# Substitutions in a nanobody designed against NapD

A phenylalanine in the C-terminal loop of the gammaproteobacterial chaperone NapD was the most distinctive residue of this site, surrounded by side chains from the starting nanobody's framework and all three CDRs.

Target sequence: MAICSLIVQANPQCLDTVKESLGAMKGVEVHAHNEQGKMVVSIDHPSRTYCSQAMSDMTQIQGVMSTSLVYEYQEDLEPGFASK

Starting nanobody: EVQLVESGGGLVQPGGSLRLSCAASGFPLFIPGAAWFRQAPGKEREFVAESILGHYYRYGASVVGRFTMSRDDSKNTVYLQMNSLRAEDTAVYYCAALIFYDDGGVHEYWGQGTLVTVSS

The predicted pose of the binder on its target:
């Protein structure tokens, strides 16, 4: 199991369409956004490599400007907070 | 100013229970992750528990089966229920969280700590 939390920066005028596109991706959930187009998004998938592939695919969505990783958890690695 | 405030610490006998609370100030939009750590005098900080997206919980080997973490997102508060307490659980307990505020993105915050003493 791999779980990634990230910030997706979207064009604020495209928020609805970006949310729909993200929600259609397997294992992807949009949790919150602000009016400036920052969105907290998670990727939850059995494949450890899926998170990086999904983040890359997100940059192809019309209206997505950038993605940045907030934290990452993988079943066979130390937890994000535990490494602190 | 943003603060995480721990409470619920105190003196308790071995075998007893305590519930710690950690409240985030202000108006968080979302809390992607939160954790509890502890530090006993003269020792390194130890991981206790972690909440991942409010759906997944993990525990340190020394507390698994005895401690339970939970969240109440409507109150922006995380909890640590500590049961079957032992002298070895004596420590200052710290709350940490990643918090998304409307005006700032996601940042990491730490509380000031709450003391738990387990003694006869």
């Amino acid at each position: 199991m791999a779980i990634c939390s990230l910030i997706v920066q979207a064009n604020p005028q495209c928020l609805d369409t970006v949310k729909e596109s993200l929600g259609a991706m397997k294992g992807v959930e949009v949790h919150a956004h602000n009016e400036q187009g920052k969105m907290v998004v998670s990727i939850d998938h059995p494949s450890r490599t899926y998170c990086s592939q999904a983040m890359s695919d997100m940059t192809q969505i019309q209206g997505v400007m950038s993605t940045s990783l907030v934290y990452e958890y993988q079943e066979d690695l130390e937890p994000g907070f535990a490494s602190k | 100013e943003v603060q995480l405030v721990e409470s619920g610490g105190g003196l308790v006998q071995p075998g007893g229970s305590l519930r710690l609370s950690c409240a985030a100030s202000g108006f968080p939009l979302f809390i992607p992750g939160a954790a509890w750590f502890r530090q006993a005098p003269g020792k390194e900080r130890e991981f206790v528990a972690e909440s991942i997206l409010g759906h997944y919980y993990r525990y340190g080997a020394s507390v698994v089966g005895r401690f339970t973490m939970s969240r109440d997102d409507s109150k922006n508060t995380v909890y640590l229920q500590m049961n079957s307490l032992r002298a070895e659980d004596t420590a200052v307990y710290y709350c940490a969280a990643l918090i998304f505020y409307d005006d700032g993105g996601v940042h990491e915050y730490w509380g000031q700590g709450t003391l738990v003493t387990v003694s006869s």

That residue was target F81, and the site extended from its loop across strands bearing I3, H31, V40 and Y71. All structures and binding outcomes were computed, not measured. Numbering is sequential along each chain, not an antibody scheme. Substitutions are always in the nanobody, and the residues it contacts are NapD's.

## Trial 1

F30L/E50Q/R58I altered CDR1 F30, which lay against target H31 and V40, and CDR2 E50 and R58, which flanked P79, with E50 hydrogen-bonding to the F81 backbone. The modelled interface deteriorated sharply. No reliable pose emerged, leaving the responsible substitution unidentified.

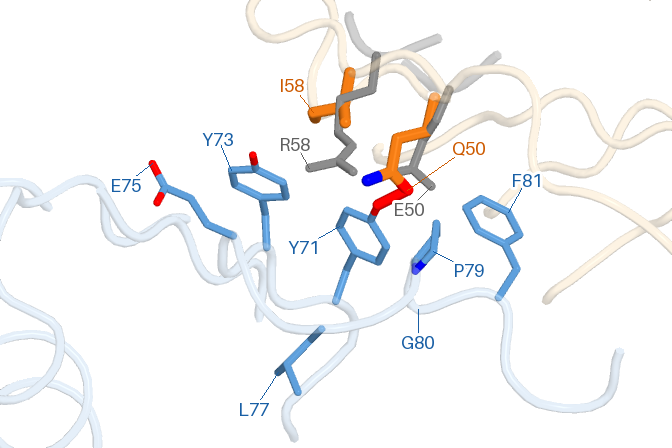
E50Q and R58I near target Y73, P79 and F81, with old side chains gray, new ones orange and target residues blue. Here and below, any dashes link polar atoms that lie close in one sampled model; the text counts only contacts that most of the models share.

## Trial 2

In S51Y/R58G/A97P, R58 had contacted Y73 and P79, CDR3 A97 had grazed F81, and S51 had no stable partner. The variant underperformed badly in silico and could not be placed confidently. Glycine and proline may have disturbed the backbone.

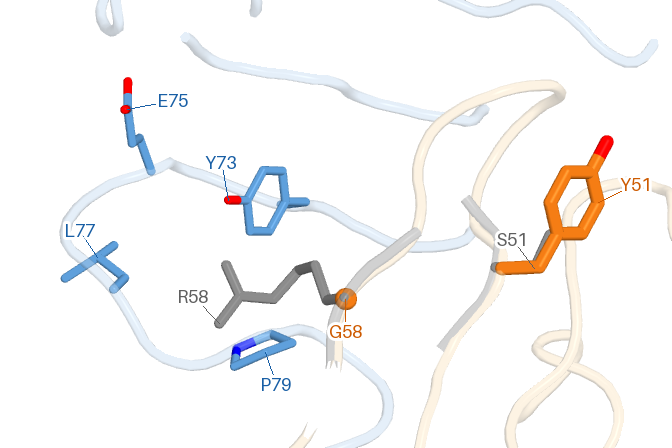
R58G and S51Y, superposed on the earlier pose, near target Y73 and P79.

## Trial 3

F30L/L98Y changed F30, beside H31 and V40, and CDR3 L98, against Y71 and F81. The modelled interaction got weaker. L30 added A32, while Y98 added V70 and a hydrogen bond to the G80 backbone. Nanobody L53 lost I3, but the contacts offered no clear explanation.

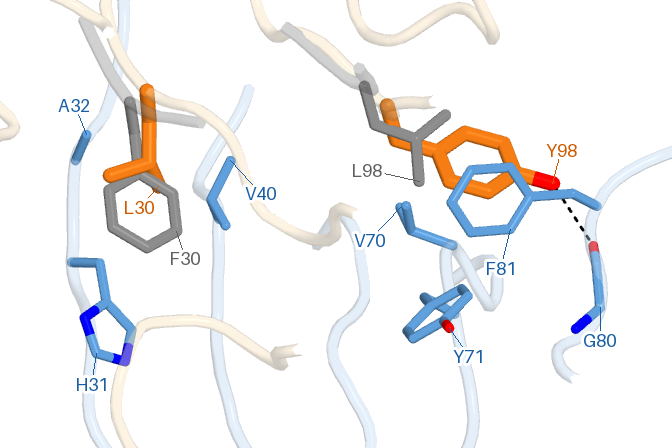
L98Y and F30L with target H31, V40, Y71 and F81.

## Trial 4

A97I/L98V replaced neighbours that touched F81, A97 only lightly. The pair was predicted to impair binding severely, and no dependable complex formed. Adjacent β-branched residues may have distorted the base of CDR3.

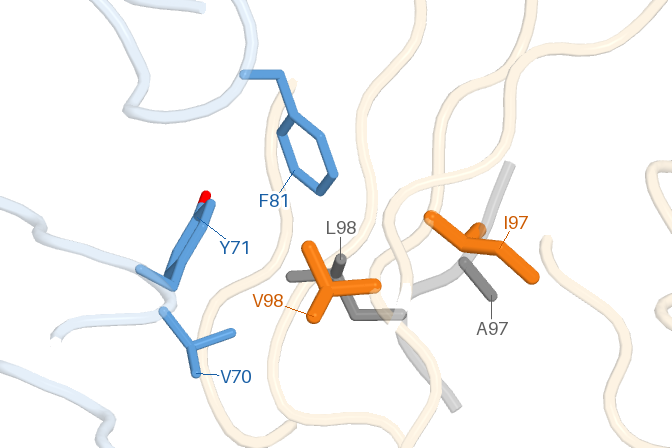
L98V and A97I near target V70, Y71 and F81.

## Trial 5

L53H/Y56K/A96I involved L53, against I3 and S42; Y56, on M1 and I3 and hydrogen-bonded to D44; and A96, against F81. The modelled interaction was essentially unchanged, and the starting sequence remained the working design. H53 hydrogen-bonded to S5 and H31, I96 added K84, and K56 kept only I3, so gains and losses may have cancelled.

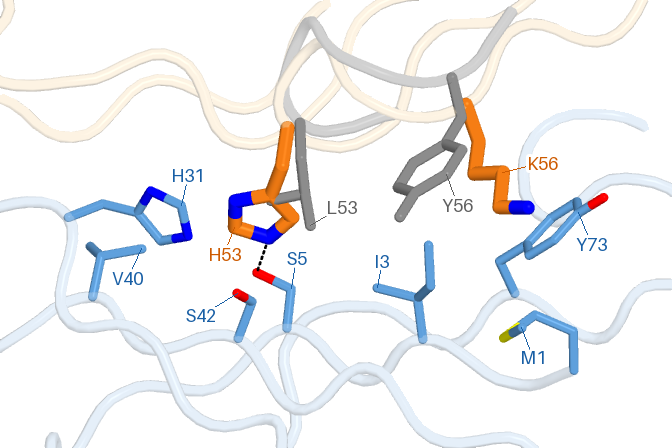
L53H and Y56K with target I3, S5, H31 and S42.

## Trial 6

G33R/L53I/G54P replaced CDR1 G33, which grazed F81, and in CDR2 both L53, on I3 and S42, and the unengaged G54. The modelled interface improved, and this became the working design. R33 lay against Y71 and F81, I53 added D44, and P54 met H31, although nanobody Y56 lost D44. Replacing the glycines plausibly filled space and stiffened the loops, but no substitution was isolated.

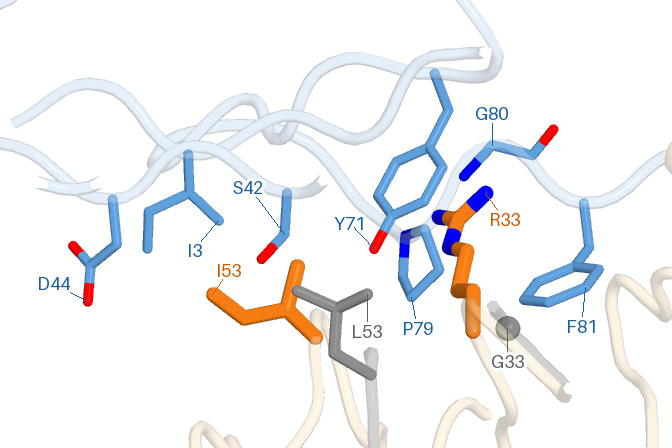
L53I and G33R with target I3, D44, Y71 and F81.

## Trial 7

A35D/E50D put aspartates where A35 contacted F81 and E50 contacted P79. Binding was predicted to be impaired. D35 remained against F81, the shorter D50 scarcely reached P79, and framework F37 lost that proline. Burying a carboxylate beside an aromatic ring was probably costly.

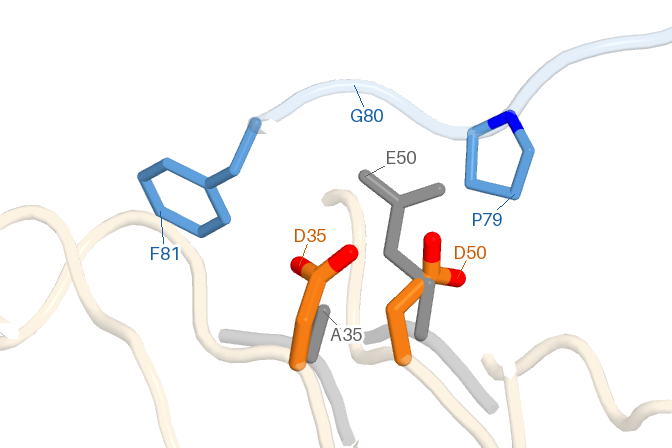
A35D and E50D near target P79 and F81.

## Trial 8

Y56D/R58K exchanged Y56, on M1 and I3, and R58, which contacted Y73 and P79 and hydrogen-bonded to the L77 backbone. The modelled interaction got much weaker. In a shifted pose, K58 formed a salt bridge with E75 and D56 had no stable partner. Aspartate probably suited neither hydrophobic I3 nor acidic D44.

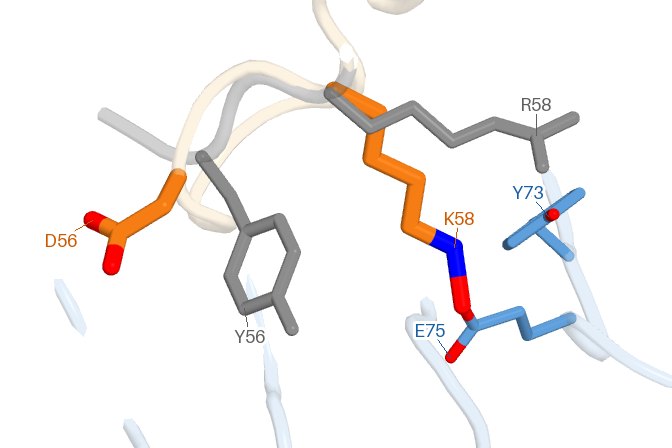
R58K and Y56D near target Y73 and E75, with the old binder superposed on the new pose.

## Trial 9

L29F/A35T/V106P changed CDR1 L29, on N34; A35, on F81; and CDR3 V106, on I7 and V70. This variant underperformed in silico. The pose moved, with F29 spreading across A32 to N34, K38 and V40, while T35 lost F81 and P106 lost I7. The larger ring may have displaced the nanobody, whose F37 and F47 left P79.

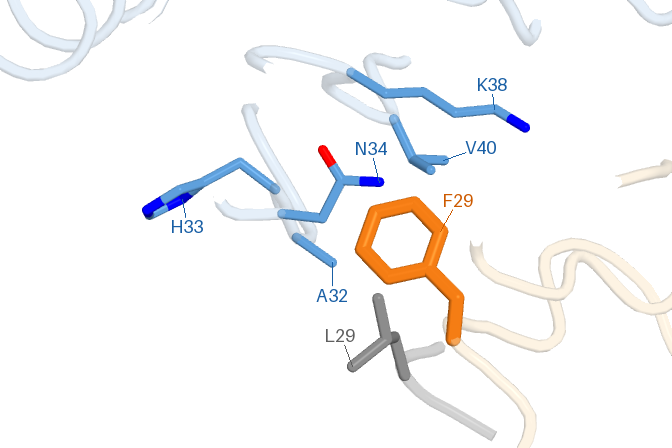
L29F with target A32, H33, N34, K38 and V40.

## Trial 10

In P54H/E108F, P54 had rested on H31, and CDR3 E108 had contacted F81 and hydrogen-bonded to the A82 backbone. The modelled interface deteriorated. H54 left H31 to bond with E29, and F108 kept only F81. The loss may partly reflect a phenyl ring's inability to replace that backbone bond.

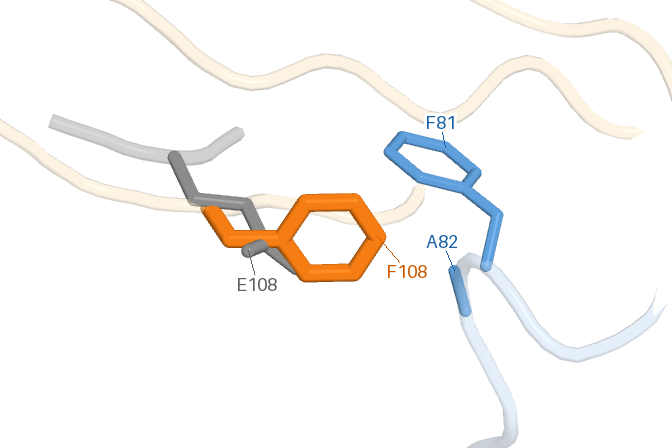
E108F beside target F81 and A82.

## Trial 11

F30L/A97K/V106N altered F30, on H31, A32 and V40; A97, grazing F81; and V106, on I7 and V70. A large loss of binding was predicted, with no trustworthy pose. Position 97 may need to stay small, since proline and isoleucine had accompanied similar outcomes.

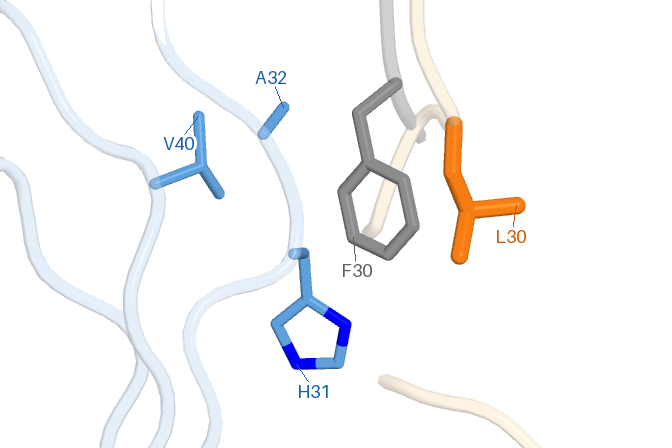
F30L near target H31, A32 and V40.

## Trial 12

P32R/Y56T/D102L replaced CDR1 P32, on V40; Y56, on M1 and I3; and CDR3 D102, whose backbone hydrogen-bonded to N34. The variant fell far behind in silico, and its placement was uncertain. Arginine may have been too large and polar for the V40 surface.

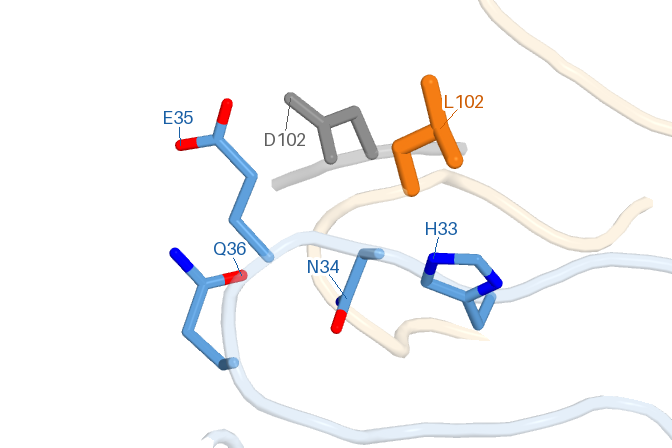
D102L, superposed on the earlier pose, near target N34 and E35.

## Trial 13

R33M/F100H changed R33, against Y71 and F81, and CDR3 F100, nestled among A32, H33, N34, K38 and V40. The modelled interaction weakened greatly. M33 kept both aromatic partners, whereas H100 moved to I7 and S68 as the pose shifted. The more polar ring was therefore the likelier cause.

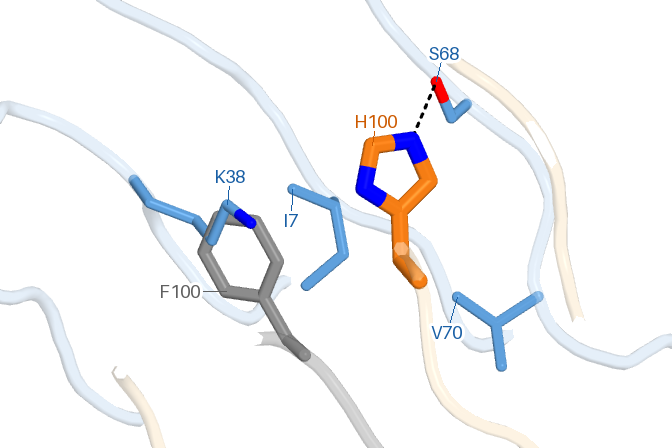
F100H near target I7, K38 and S68, with the old binder superposed on the new pose.

## Trial 14

P32I/Y56H substituted P32, on V40, and Y56, on M1 and I3. The pair outperformed the working design in silico and was carried forward. I32 kept V40, and H56 kept I3 while restoring a hydrogen bond to D44. An aliphatic residue on valine and a compact donor beside aspartate both seemed well matched, though either could have driven the gain.

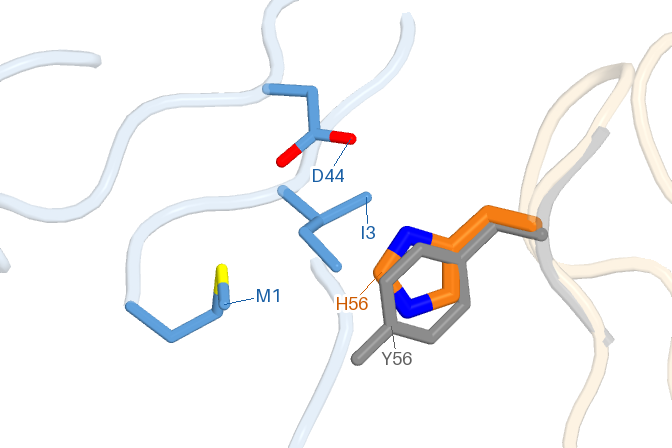
Y56H with target M1, I3 and D44.

## Trial 15

P54S/L98I/G104D altered P54, on H31; L98, now on V70; and CDR3 G104, which brushed N34 and K38. The modelled interaction got weaker. S54 traded H31 for a hydrogen bond to S42, I98 moved to F81, and D104 found no partner. As in trial 10, losing the proline's packing may have contributed.

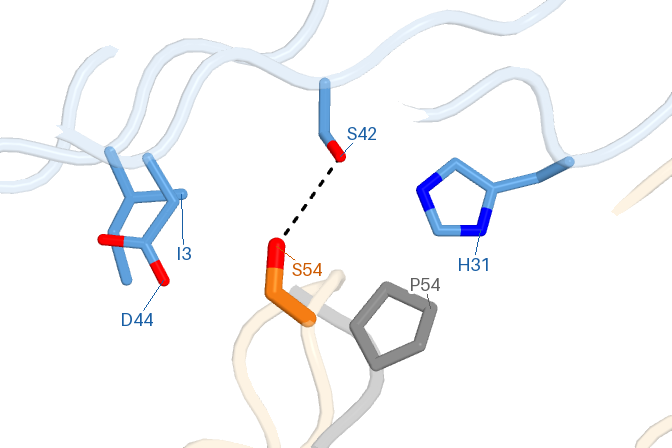
P54S near target H31 and S42.

## Trial 16

R58N/L98E/D102E replaced R58, bound to Y73, L77 and P79; L98, on V70; and D102, backbone-bonded to N34. The combination was predicted to improve binding and became the working design. N58 hydrogen-bonded to Y73, E98 stayed on V70, and nanobody I32 also reached V70. E102 kept its backbone bond despite lying near like-charged E35. The short amide may have suited Y73, but individual contributions were unresolved.

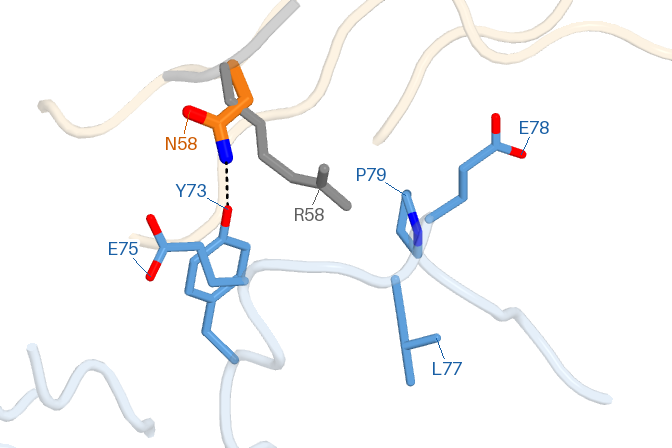
R58N near target Y73, L77 and P79.

## Trial 17

F30L/I53V/E98G shortened F30, on H31, A32 and V40; I53, on I3, S42 and D44; and E98, on V70. The modelled interface deteriorated. L30 kept its partners, but V53 lost D44, and both G98 and nanobody I32 lost V70. Smaller side chains probably left the strands less well covered.

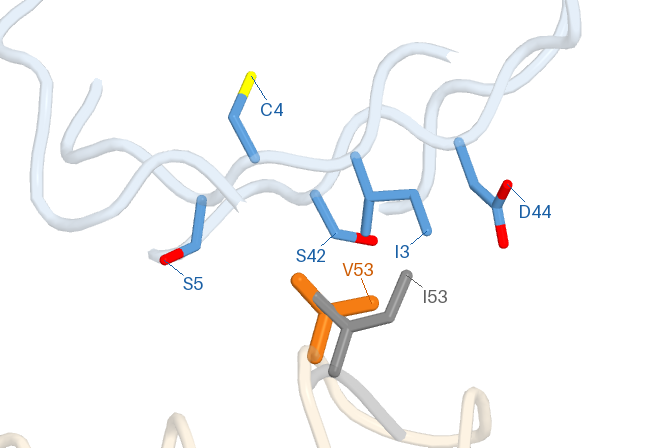
I53V with target I3, S42 and D44.

## Trial 18

A34V/F100L changed CDR1 A34, which grazed F81, and F100, which spanned I7, A32 to N34, K38 and V40. Predicted binding was greatly impaired, and the working design was retained. V34 had no stable partner and L100 kept only V40, suggesting that leucine could not fill the space the ring had occupied.

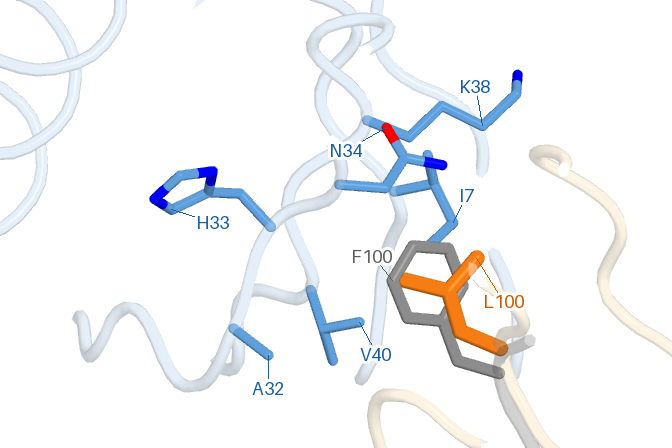
F100L with target I7, H33, N34, K38 and V40.

## What the predictions favor

The best design came from trial 16 and carried P32I/G33R/L53I/G54P/Y56H/R58N/L98E/D102E. It far outperformed the starting nanobody in silico, with a confidently predicted interface.

Final nanobody: EVQLVESGGGLVQPGGSLRLSCAASGFPLFIIRAAWFRQAPGKEREFVAESIIPHHYNYGASVVGRFTMSRDDSKNTVYLQMNSLRAEDTAVYYCAAEIFYEDGGVHEYWGQGTLVTVSS

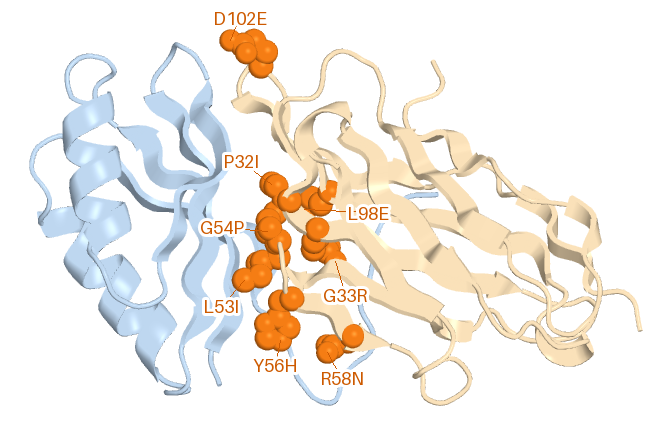
The final complex, with NapD pale blue, the nanobody pale orange and side chains that differ from the start as orange spheres.

Although no substitution was tested alone, the predictions favored covering two regions of NapD. On the strands, they favored phenylalanine at nanobody position 100, between target V40 and H33, with F30 on H31 and V40. Isoleucines at 32 and 53 covered V40/V70 and I3/S42, and P54 rested on H31. Around target F81, they favored a small A35 and a long R33, supported by framework F37 and W110. Polar residues fitted where they had hydrogen-bonding partners: nanobody H56 with target D44, N58 with Y73, and E108 with the A82 backbone.

The predictions argued against replacing F100 or P54, enlarging A97, placing aspartate at 35 or 56, and trimming the side chains over the strands. New contacts often failed to improve predicted binding, and every variant that shifted the pose underperformed.